Our target is the bacterial bifunctional purine biosynthesis protein PurH, or a portion of it: MEALIYAWKAVSVLKSNAIAIAKKDSVLGLGCGQTSRIDAVQLALWKAKKFGHDLTDSVCASDGFFPFRDCIDTLAKNGISAIIQPGGSKNDAECISACNELNIAMVFTGFRHFKH

Our starting binder is this antibody Fv: VH: EVQLQESGPSLVKPSQTLSLTCSVTGDEVSDNDWSWIRKFPGNKLEYMGYINEEGKPYYHPSLKSRISITRDTSKNQHYLQLSSVTTEDTATYYCANYPLYYWGEGTLVTVSA VL: DIVLTQSPATLSVTPGDSVSLSCRASQSDDFDLHWYQQKSHESPRLLIKYEDRRMSGIPSRFSGSGSGTDFTLSINSVETEDFGMYFCQQHFFQPRTFGGGTKLEIK

Computed backbone of the complex, before any changes:
């Protein structure tokens, strides 16, 4: 839970679409300024790996809702274990189902941090 | 279960604009990112671009000067326009969701004088 | 652009044969590599996502493997409904790119 709140605060100061990958007290990767949510996810993961970070059991924050399960599929492939996002997509049920399938905890905040 | 259906003219003359519609059911156009793909004769696939949930597009660099992807959220549709077409634009055109999990049936567009 | 090279271009087999279709990427960074099947007069269908994750409803005779630059789609004991085109696709770097395809046909 602490890591999720930390990641959520980190993503709030980034240009949308924004993704933060973090552990309890460090940001491991950031993706921002992307037209698509999945592109921001992929950028954050790629940067974290280029810096040599171990992403196992790290967490992901998103400043906007995930529009489809592909974001969750991608995060799970890279060892992410928990997600925090605003929610509010028609596909929230599909994203919840994907998290259950992939054993990922997910929290909906109900707030968007939208910066351009 | 998202369903996508392409529609539009099957024949376009050179130098004209190709215009296609993708009708979406089972999802909201405003909640997702939506792709256009084409398959040339000879079975070559090209990813053309997408439009995001806020209506902002991304275009393949080779098409950027000729392509427009737009949407109408009230009709739950998104659109492809490709200007100044040549016979090399003859292809089957597909709409899909951005990650390409769900595809439309495709529509053949022939560019011919 | 990431170039995906599929081989062979055509593979002629008898039902019951086991086959492997190759996809080679022009660089070895992390990918999200997917496999699609397209039968005559149908739209592409996603078979395998993320190199080895079979989609729901896809028969277990289909499997994916590989990493780096070399990826494989395997079909164990080909059935008559499997004939058609197979494409690999990367969905990580812009622009998104497809392989040139492999046609699986009856001998």
């Amino acid at each position: 839970m602490e890591a999720l709140i930390y990641a959520w605060k980190a993503v709030s100061v980034l240009k949308s679409n924004a993704i933060a990958i973090a552990k309890k007290d460090s940001v491991l990767g950031l993706g921002c300024g992307q037209t698509s949510r999945i592109d921001a996810v992929q950028l954050a993961l790629w940067k974290a790996k280029k810096f040599g970070h171990d992403l196992t059991d790290s967490v992901c924050a998103s400043d906007g809702f995930f529009p489809f399960r592909d974001c969750i599929d991608t995060l799970a492939k890279n060892g992410i274990s928990a997600i925090i996002q605003p929610g509010g997509s028609k596909n929230d049920a599909e994203c919840i189902s994907a998290c259950n399938e992939l054993n990922i905890a997910m929290v909906f905040t109900g707030f968007r941090h939208f910066k351009h | 279960e998202v369903q996508l259906q392409e529609s539009g003219p099957s024949l376009v003359k050179p130098s004209q604009t190709l215009s296609l519609t993708c009708s979406v059911t089972g999802d909201e156009v405003s909640d997702n990112d939506w792709s256009w793909i084409r398959k040339f004769p000879g079975n070559k696939l090209e990813y053309m671009g997408y439009i995001n949930e806020e209506g902002k597009p991304y275009y393949h660099p080779s098409l950027k000067s000729r392509i427009s992807i737009t949407r109408d959220t009230s009709k739950n549709q998104h659109y492809l326009q490709l200007s100044s077409v040549t016979t090399e634009d003859t292809a089957t055109y597909y709409c899909a969701n951005y990650p390409l999990y769900y595809w439309g049936e495709g529509t053949l567009v022939t560019v011919s004088a | 652009d990431i170039v995906l090279t599929q081989s062979p271009a055509t593979l002629s087999v008898t039902p019951g044969d086991s086959v492997s279709l190759s996809c080679r990427a022009s660089q070895s960074d992390d990918f999200d590599l997917h496999w699609y099947q397209q039968k005559s007069h149908e739209s592409p269908r996603l078979l395998i996502k993320y190199e080895d994750r079979r989609m729901s409803g896809i028969p277990s005779r289909f499997s994916g493997s590989g990493s780096g630059t070399d990826f494989t789609l395997s079909i164990n004991s080909v059935e008559t409904e499997d004939f058609g085109m197979y494409f690999c696709q990367q969905h990580f770097f812009q622009p998104r790119t497809f392989g040139g395809g492999t046609k699986l046909e009856i001998k």

The site includes a helix bearing Asp39, Gln42, Leu43 and Trp46, another bearing Asp70, Asp73, Thr74 and Lys77, and loops that present Thr35, Ser36, Phe65, Pro67 and Phe68. Target residues carry no prefix, while H: and L: mark the antibody's heavy and light chains, each numbered sequentially. All the structures and effects here come from comparing computer predictions, and none is measured.

We begin with H:p.Tyr98Asn and L:p.Asp32Asn, and this mutant ranks worse than the starting design. CDR-H3 gives up an aromatic ring and CDR-L1 a negative charge. Neither antibody is placed reliably on the target, so contacts cannot explain the loss. The start remains the parent sequence, meaning the best design so far, on which we build.

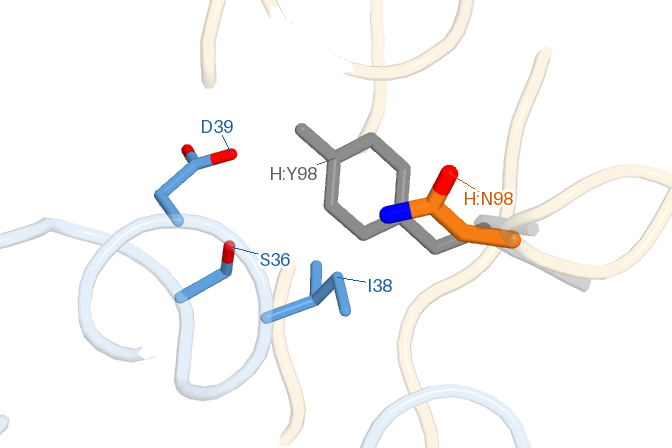
H:p.Tyr98Asn is shown near Ser36, Ile38 and Asp39, with the old side chain gray, the new one orange and target residues blue. These views use one predicted model apiece and draw its polar contacts as dashes; the text follows the consensus of the predictions, so the two can differ.

Combining H:p.Asp27Leu with L:p.Phe92Leu gives a predicted loss. Leucine replaces an acid in CDR-H1 and a ring in CDR-L3, but the binding mode stays uncertain and we cannot separate their effects.

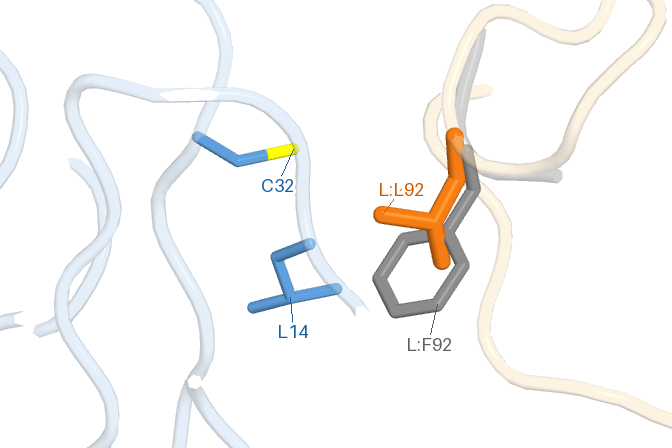
L:p.Phe92Leu appears with Leu14 and Cys32, the old binder overlaid on the new pose.

On its own, L:p.Phe93Ile comes out behind in the prediction. This CDR-L3 side chain stays hydrophobic while going from flat to branched, and we still have no trustworthy pose to interpret.

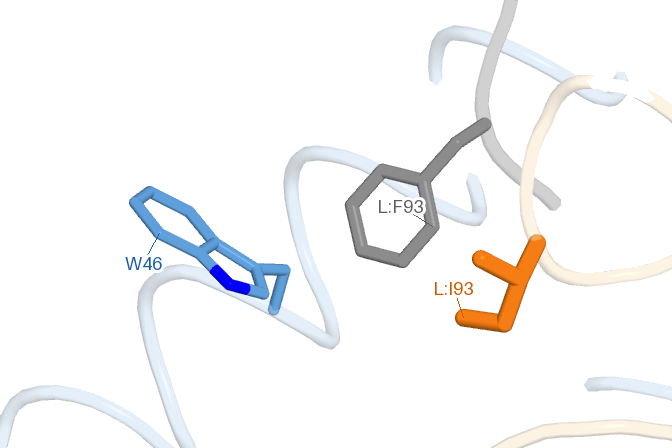
L:p.Phe93Ile is drawn beside the target's Trp46.

With L:p.Tyr50Asn, the modelled interaction gets weaker. A short amide in CDR-L2 offers less surface than tyrosine, though without a settled pose that explanation is only a guess.

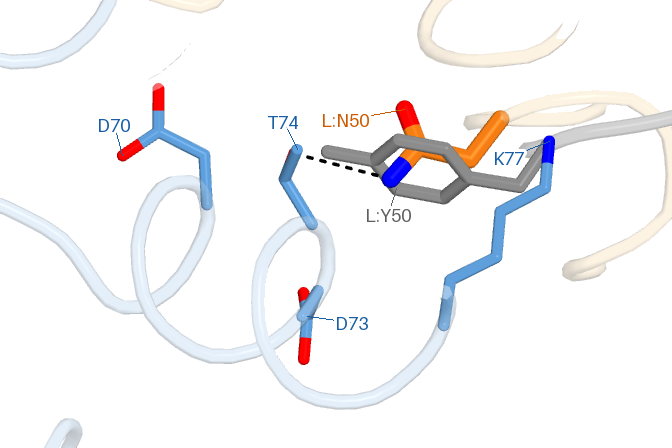
L:p.Tyr50Asn is shown with Asp70, Asp73, Thr74 and Lys77.

The pair H:p.Asp27Lys and L:p.Tyr50Ala also ranks worse. One mutation reverses a charge in CDR-H1, and the other cuts the CDR-L2 tyrosine down to a methyl group. The placement is too uncertain to show why this hurts, and we keep the original parent sequence.

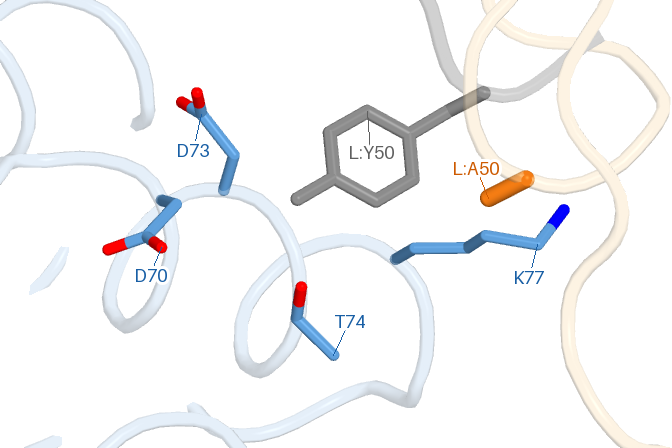
L:p.Tyr50Ala appears alongside Asp70, Asp73, Thr74 and Lys77.

Now take L:p.Gln94Gly, which brings a predicted gain. Where the start has no dependable pose, this mutant settles into one, with the backbone of L:Gly94 hydrogen bonding to Asp39. Glycine allows backbone angles that other residues resist, so it may help CDR-L3 fit against the helix. This becomes the parent sequence.

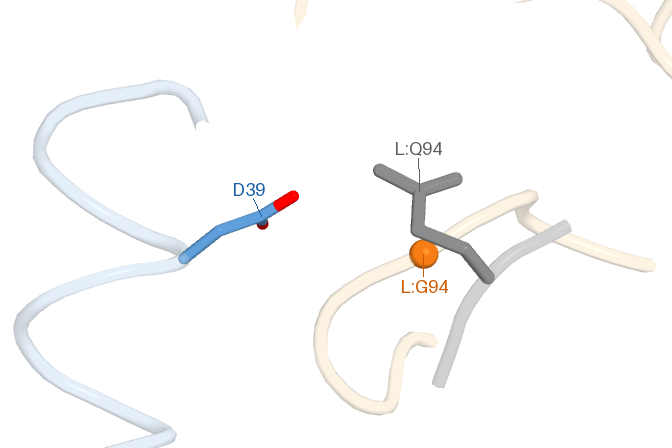
L:p.Gln94Gly is drawn with the target's Asp39.

L:p.Phe31Tyr ranks worse than that new parent. The CDR-L1 phenylalanine only grazes Lys77, yet adding a hydroxyl leaves the antibody without a reliable placement. So faint a contact does not account for the result.

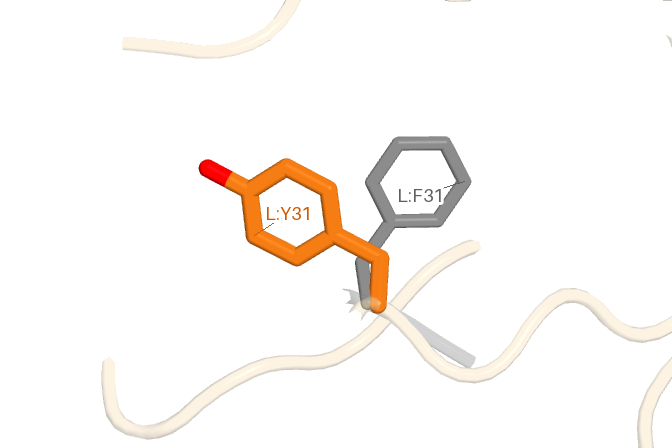
L:p.Phe31Tyr is shown with no target residue close enough to draw.

For L:p.Arg53Tyr, the predicted loss is large. In the parent, this CDR-L2 arginine forms a salt bridge with Asp73, while the mutant has no clear pose. A neutral tyrosine cannot pair charges with an acid, which suggests that the positive charge matters here.

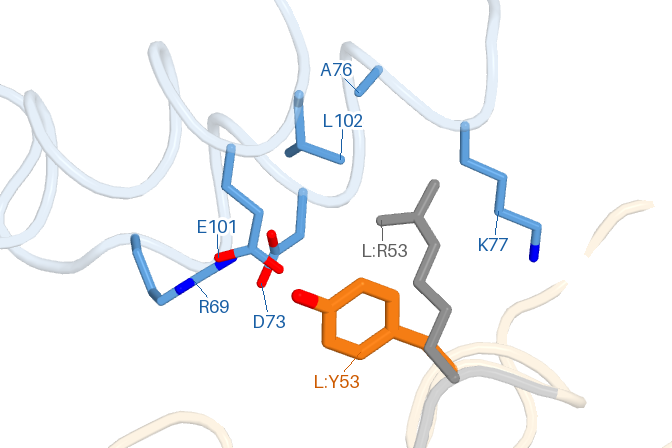
L:p.Arg53Tyr is overlaid on the earlier design's pose, near Arg69, Asp73, Lys77 and Glu101.

Together, H:p.Asn32Ile and L:p.Gly94Lys come out far behind in the prediction. Beforehand, H:Asn32 in CDR-H1 rests against Pro67 and L:Gly94 bonds to Asp39; afterwards, the placement is uncertain. Lysine near an aspartate sounds attractive, but the existing bond uses the backbone, and a long side chain might disturb it. The heavy-chain mutation could equally be responsible.

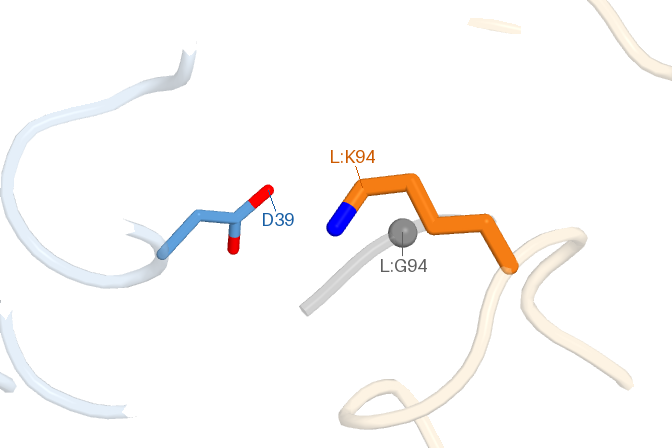
L:p.Gly94Lys is superimposed on the earlier design's pose beside Asp39.

L:p.Tyr50Gln ranks about level with the parent. The tyrosine lies against Asp73, Thr74 and Lys77, hydrogen bonding to Thr74 and the backbone of Asp70. Glutamine keeps the packing with Asp73 and Lys77 and bonds to the backbone of Asp73 instead. Elsewhere, L:Lys49 gains contact with Asp73, while the hydrogen bonds from L:Asp32 to Gln42 and from L:Gly94 to Asp39 disappear. Perhaps glutamine has a reach that asparagine and alanine lack, although those mutants have a different parent. We keep the tyrosine.

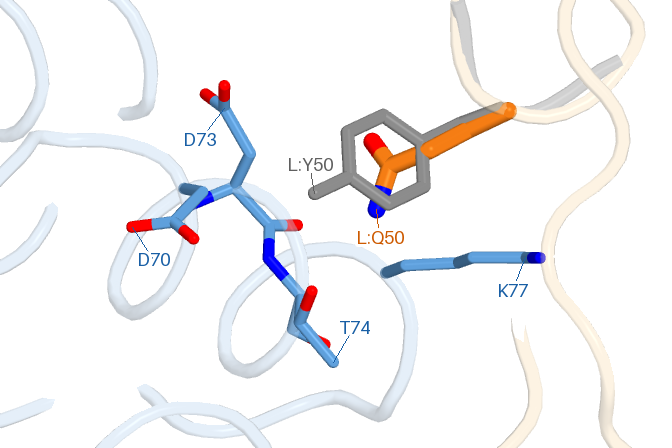
L:p.Tyr50Gln is seen with Asp70, Asp73, Thr74 and Lys77.

L:p.Gly94Gln with L:p.Pro95Gln leaves the prediction essentially unchanged. The restored L:Gln94 hydrogen bonds to Thr35, replacing glycine's backbone bond to Asp39, and neither L:Pro95 nor L:Gln95 makes lasting contact with the target. Meanwhile, L:His91 loses its bond to Asp39 and L:Phe92 its packing against Trp46. Glutamine may be easier to accommodate once the rigid neighbouring proline is gone, so glycine is not the only option. The parent sequence stays as it is.

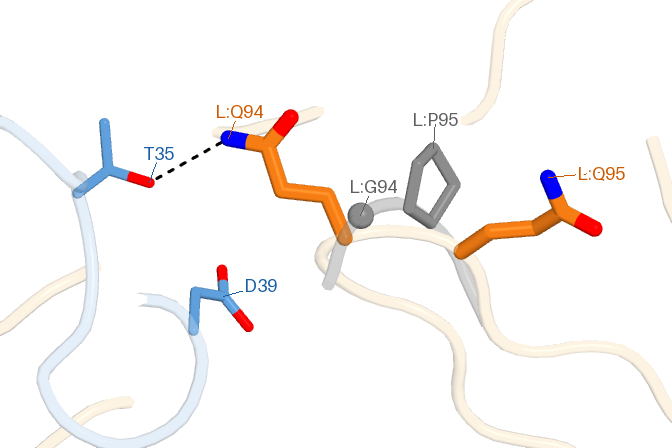
L:p.Gly94Gln and L:p.Pro95Gln are drawn with Thr35 and Asp39.

With H:p.Asp31Trp and L:p.Gly94Arg, the modelled interaction gets much weaker. The parent has H:Asp31 of CDR-H1 against Phe65 and the glycine backbone bonded to Asp39, whereas the mutant cannot be placed with confidence. Again a long, positive residue in place of L:Gly94 accompanies a large loss, and again a second mutation prevents us from assigning blame.

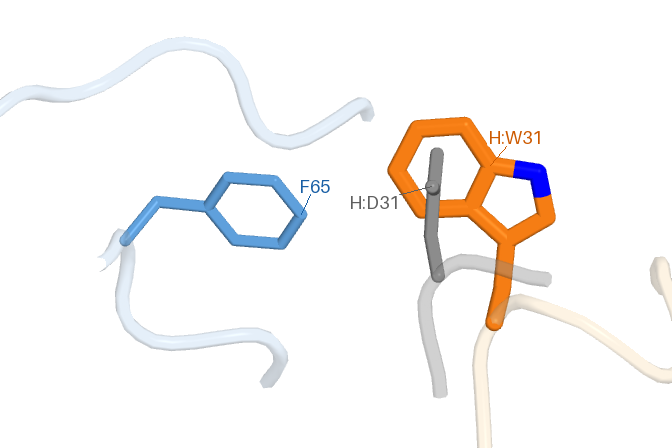
H:p.Asp31Trp appears next to the target's Phe65.

The mutant carrying H:p.Tyr58Ser and L:p.Phe31Glu ranks far worse. H:Tyr58 in CDR-H2 merely brushes Thr35, as L:Phe31 does Lys77, yet replacing them leaves the pose unresolved. Those contacts explain little; one or both residues may instead support the antibody's own loops.

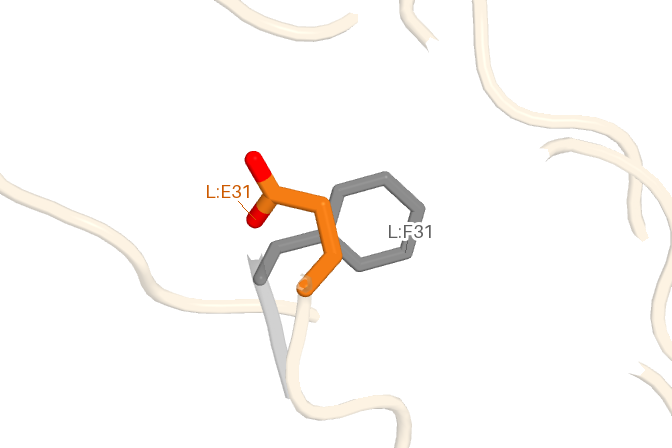
L:p.Phe31Glu is pictured with no target residue within drawing range.

H:p.Asn32Gly plus L:p.Phe93Ile comes out ahead in the prediction. H:Gly32 only skims Pro67, where asparagine packs against it. L:Ile93 gives up phenylalanine's contact with Trp46 but keeps those with Asp39, Gln42 and Leu43, including the bond from its backbone to Gln42. Around them, H:Tyr50 gains packing against Thr35 and L:Phe92 against Gln42, while H:Asp33 loses it with Ser36.

Remember that L:p.Phe93Ile alone ranks worse in the starting design. Either its effect depends on its surroundings, now including L:Gly94, or H:Gly32 outweighs its cost. Both mutations enter the parent sequence.

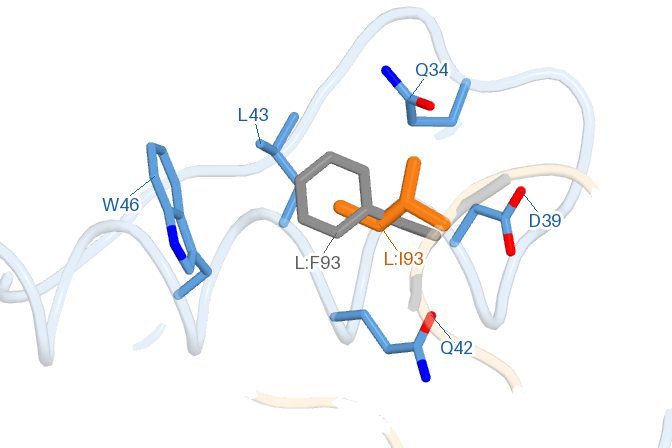
L:p.Phe93Ile is shown among Gln34, Asp39, Gln42, Leu43 and Trp46.

H:p.Glu53Leu with H:p.Tyr98Gln produces a large predicted gain. In CDR-H2, the glutamate hardly reaches Arg37 and Phe65, whereas leucine nestles against Phe65 and Pro67, a natural match for a nonpolar side chain. In CDR-H3, the tyrosine packs against Ser36 and Ile38 and hydrogen bonds to Asp39, whereas glutamine makes only glancing contact with Ser36, Ile38 and Asp70. H:Tyr50 also gains a hydrogen bond to Ser36, and L:Asp30 loses its packing against Trp46. The leucine is a tempting explanation, but the smaller glutamine may also let the heavy chain settle differently. Neither is tested alone, and we carry both forward.

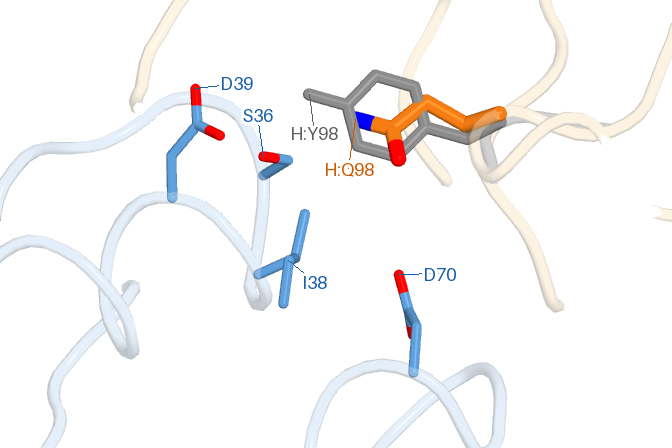
H:p.Tyr98Gln is drawn with Ser36, Ile38, Asp39 and Asp70.

That mutant is our best design overall, ranking far better than the start and with a confidently predicted interface. It carries H:p.Asn32Gly, H:p.Glu53Leu, H:p.Tyr98Gln, L:p.Phe93Ile and L:p.Gln94Gly.

Here is its sequence: VH: EVQLQESGPSLVKPSQTLSLTCSVTGDEVSDGDWSWIRKFPGNKLEYMGYINLEGKPYYHPSLKSRISITRDTSKNQHYLQLSSVTTEDTATYYCANQPLYYWGEGTLVTVSA VL: DIVLTQSPATLSVTPGDSVSLSCRASQSDDFDLHWYQQKSHESPRLLIKYEDRRMSGIPSRFSGSGSGTDFTLSINSVETEDFGMYFCQQHFIGPRTFGGGTKLEIK

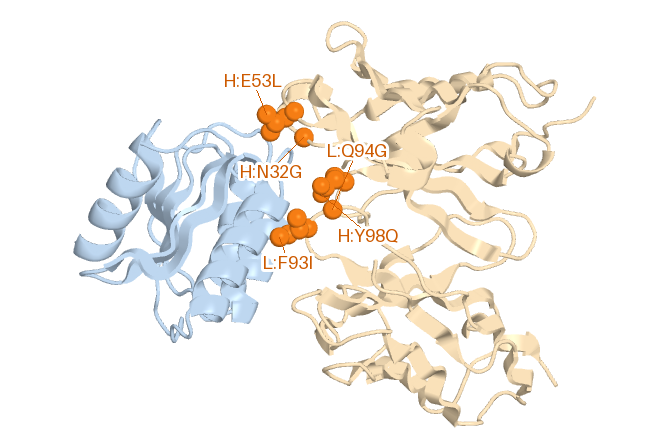
The whole final complex shows the target in pale blue, the binder in pale orange and side chains that differ from the start as orange spheres.

So what does this target want? Along the Asp39 helix, the predictions favor a CDR-L3 that combines backbone hydrogen bonds with hydrophobic packing. L:His91 and L:Gly94 bond to Asp39, while L:Phe92 and L:Ile93 between them cover Gln42, Leu43 and Trp46.

Along the Asp73 helix, they favor complementary charges: L:Arg53 pairs with Asp73 and nearby Glu101, L:Lys49 with Asp73, and L:Asp32 and L:Glu51 with Lys77. Among these belongs a side chain that can both pack and hydrogen bond, such as L:Tyr50 or L:Gln50.

From the heavy chain, the favored design sets nonpolar H:Leu53 against Phe65 and Pro67, and the rings of H:Pro99, H:Tyr101 and H:Tyr102 against Phe68. H:Tyr50 and H:Asn52 supply hydrogen bonds to Ser36 and Thr35, and H:Glu28 pairs with Lys90.

The predictions argue against trading L:Arg53 for a neutral ring and, less cleanly, against long positive side chains in place of L:Gly94. They also discourage making L:Phe31 more polar, however little of the target it touches.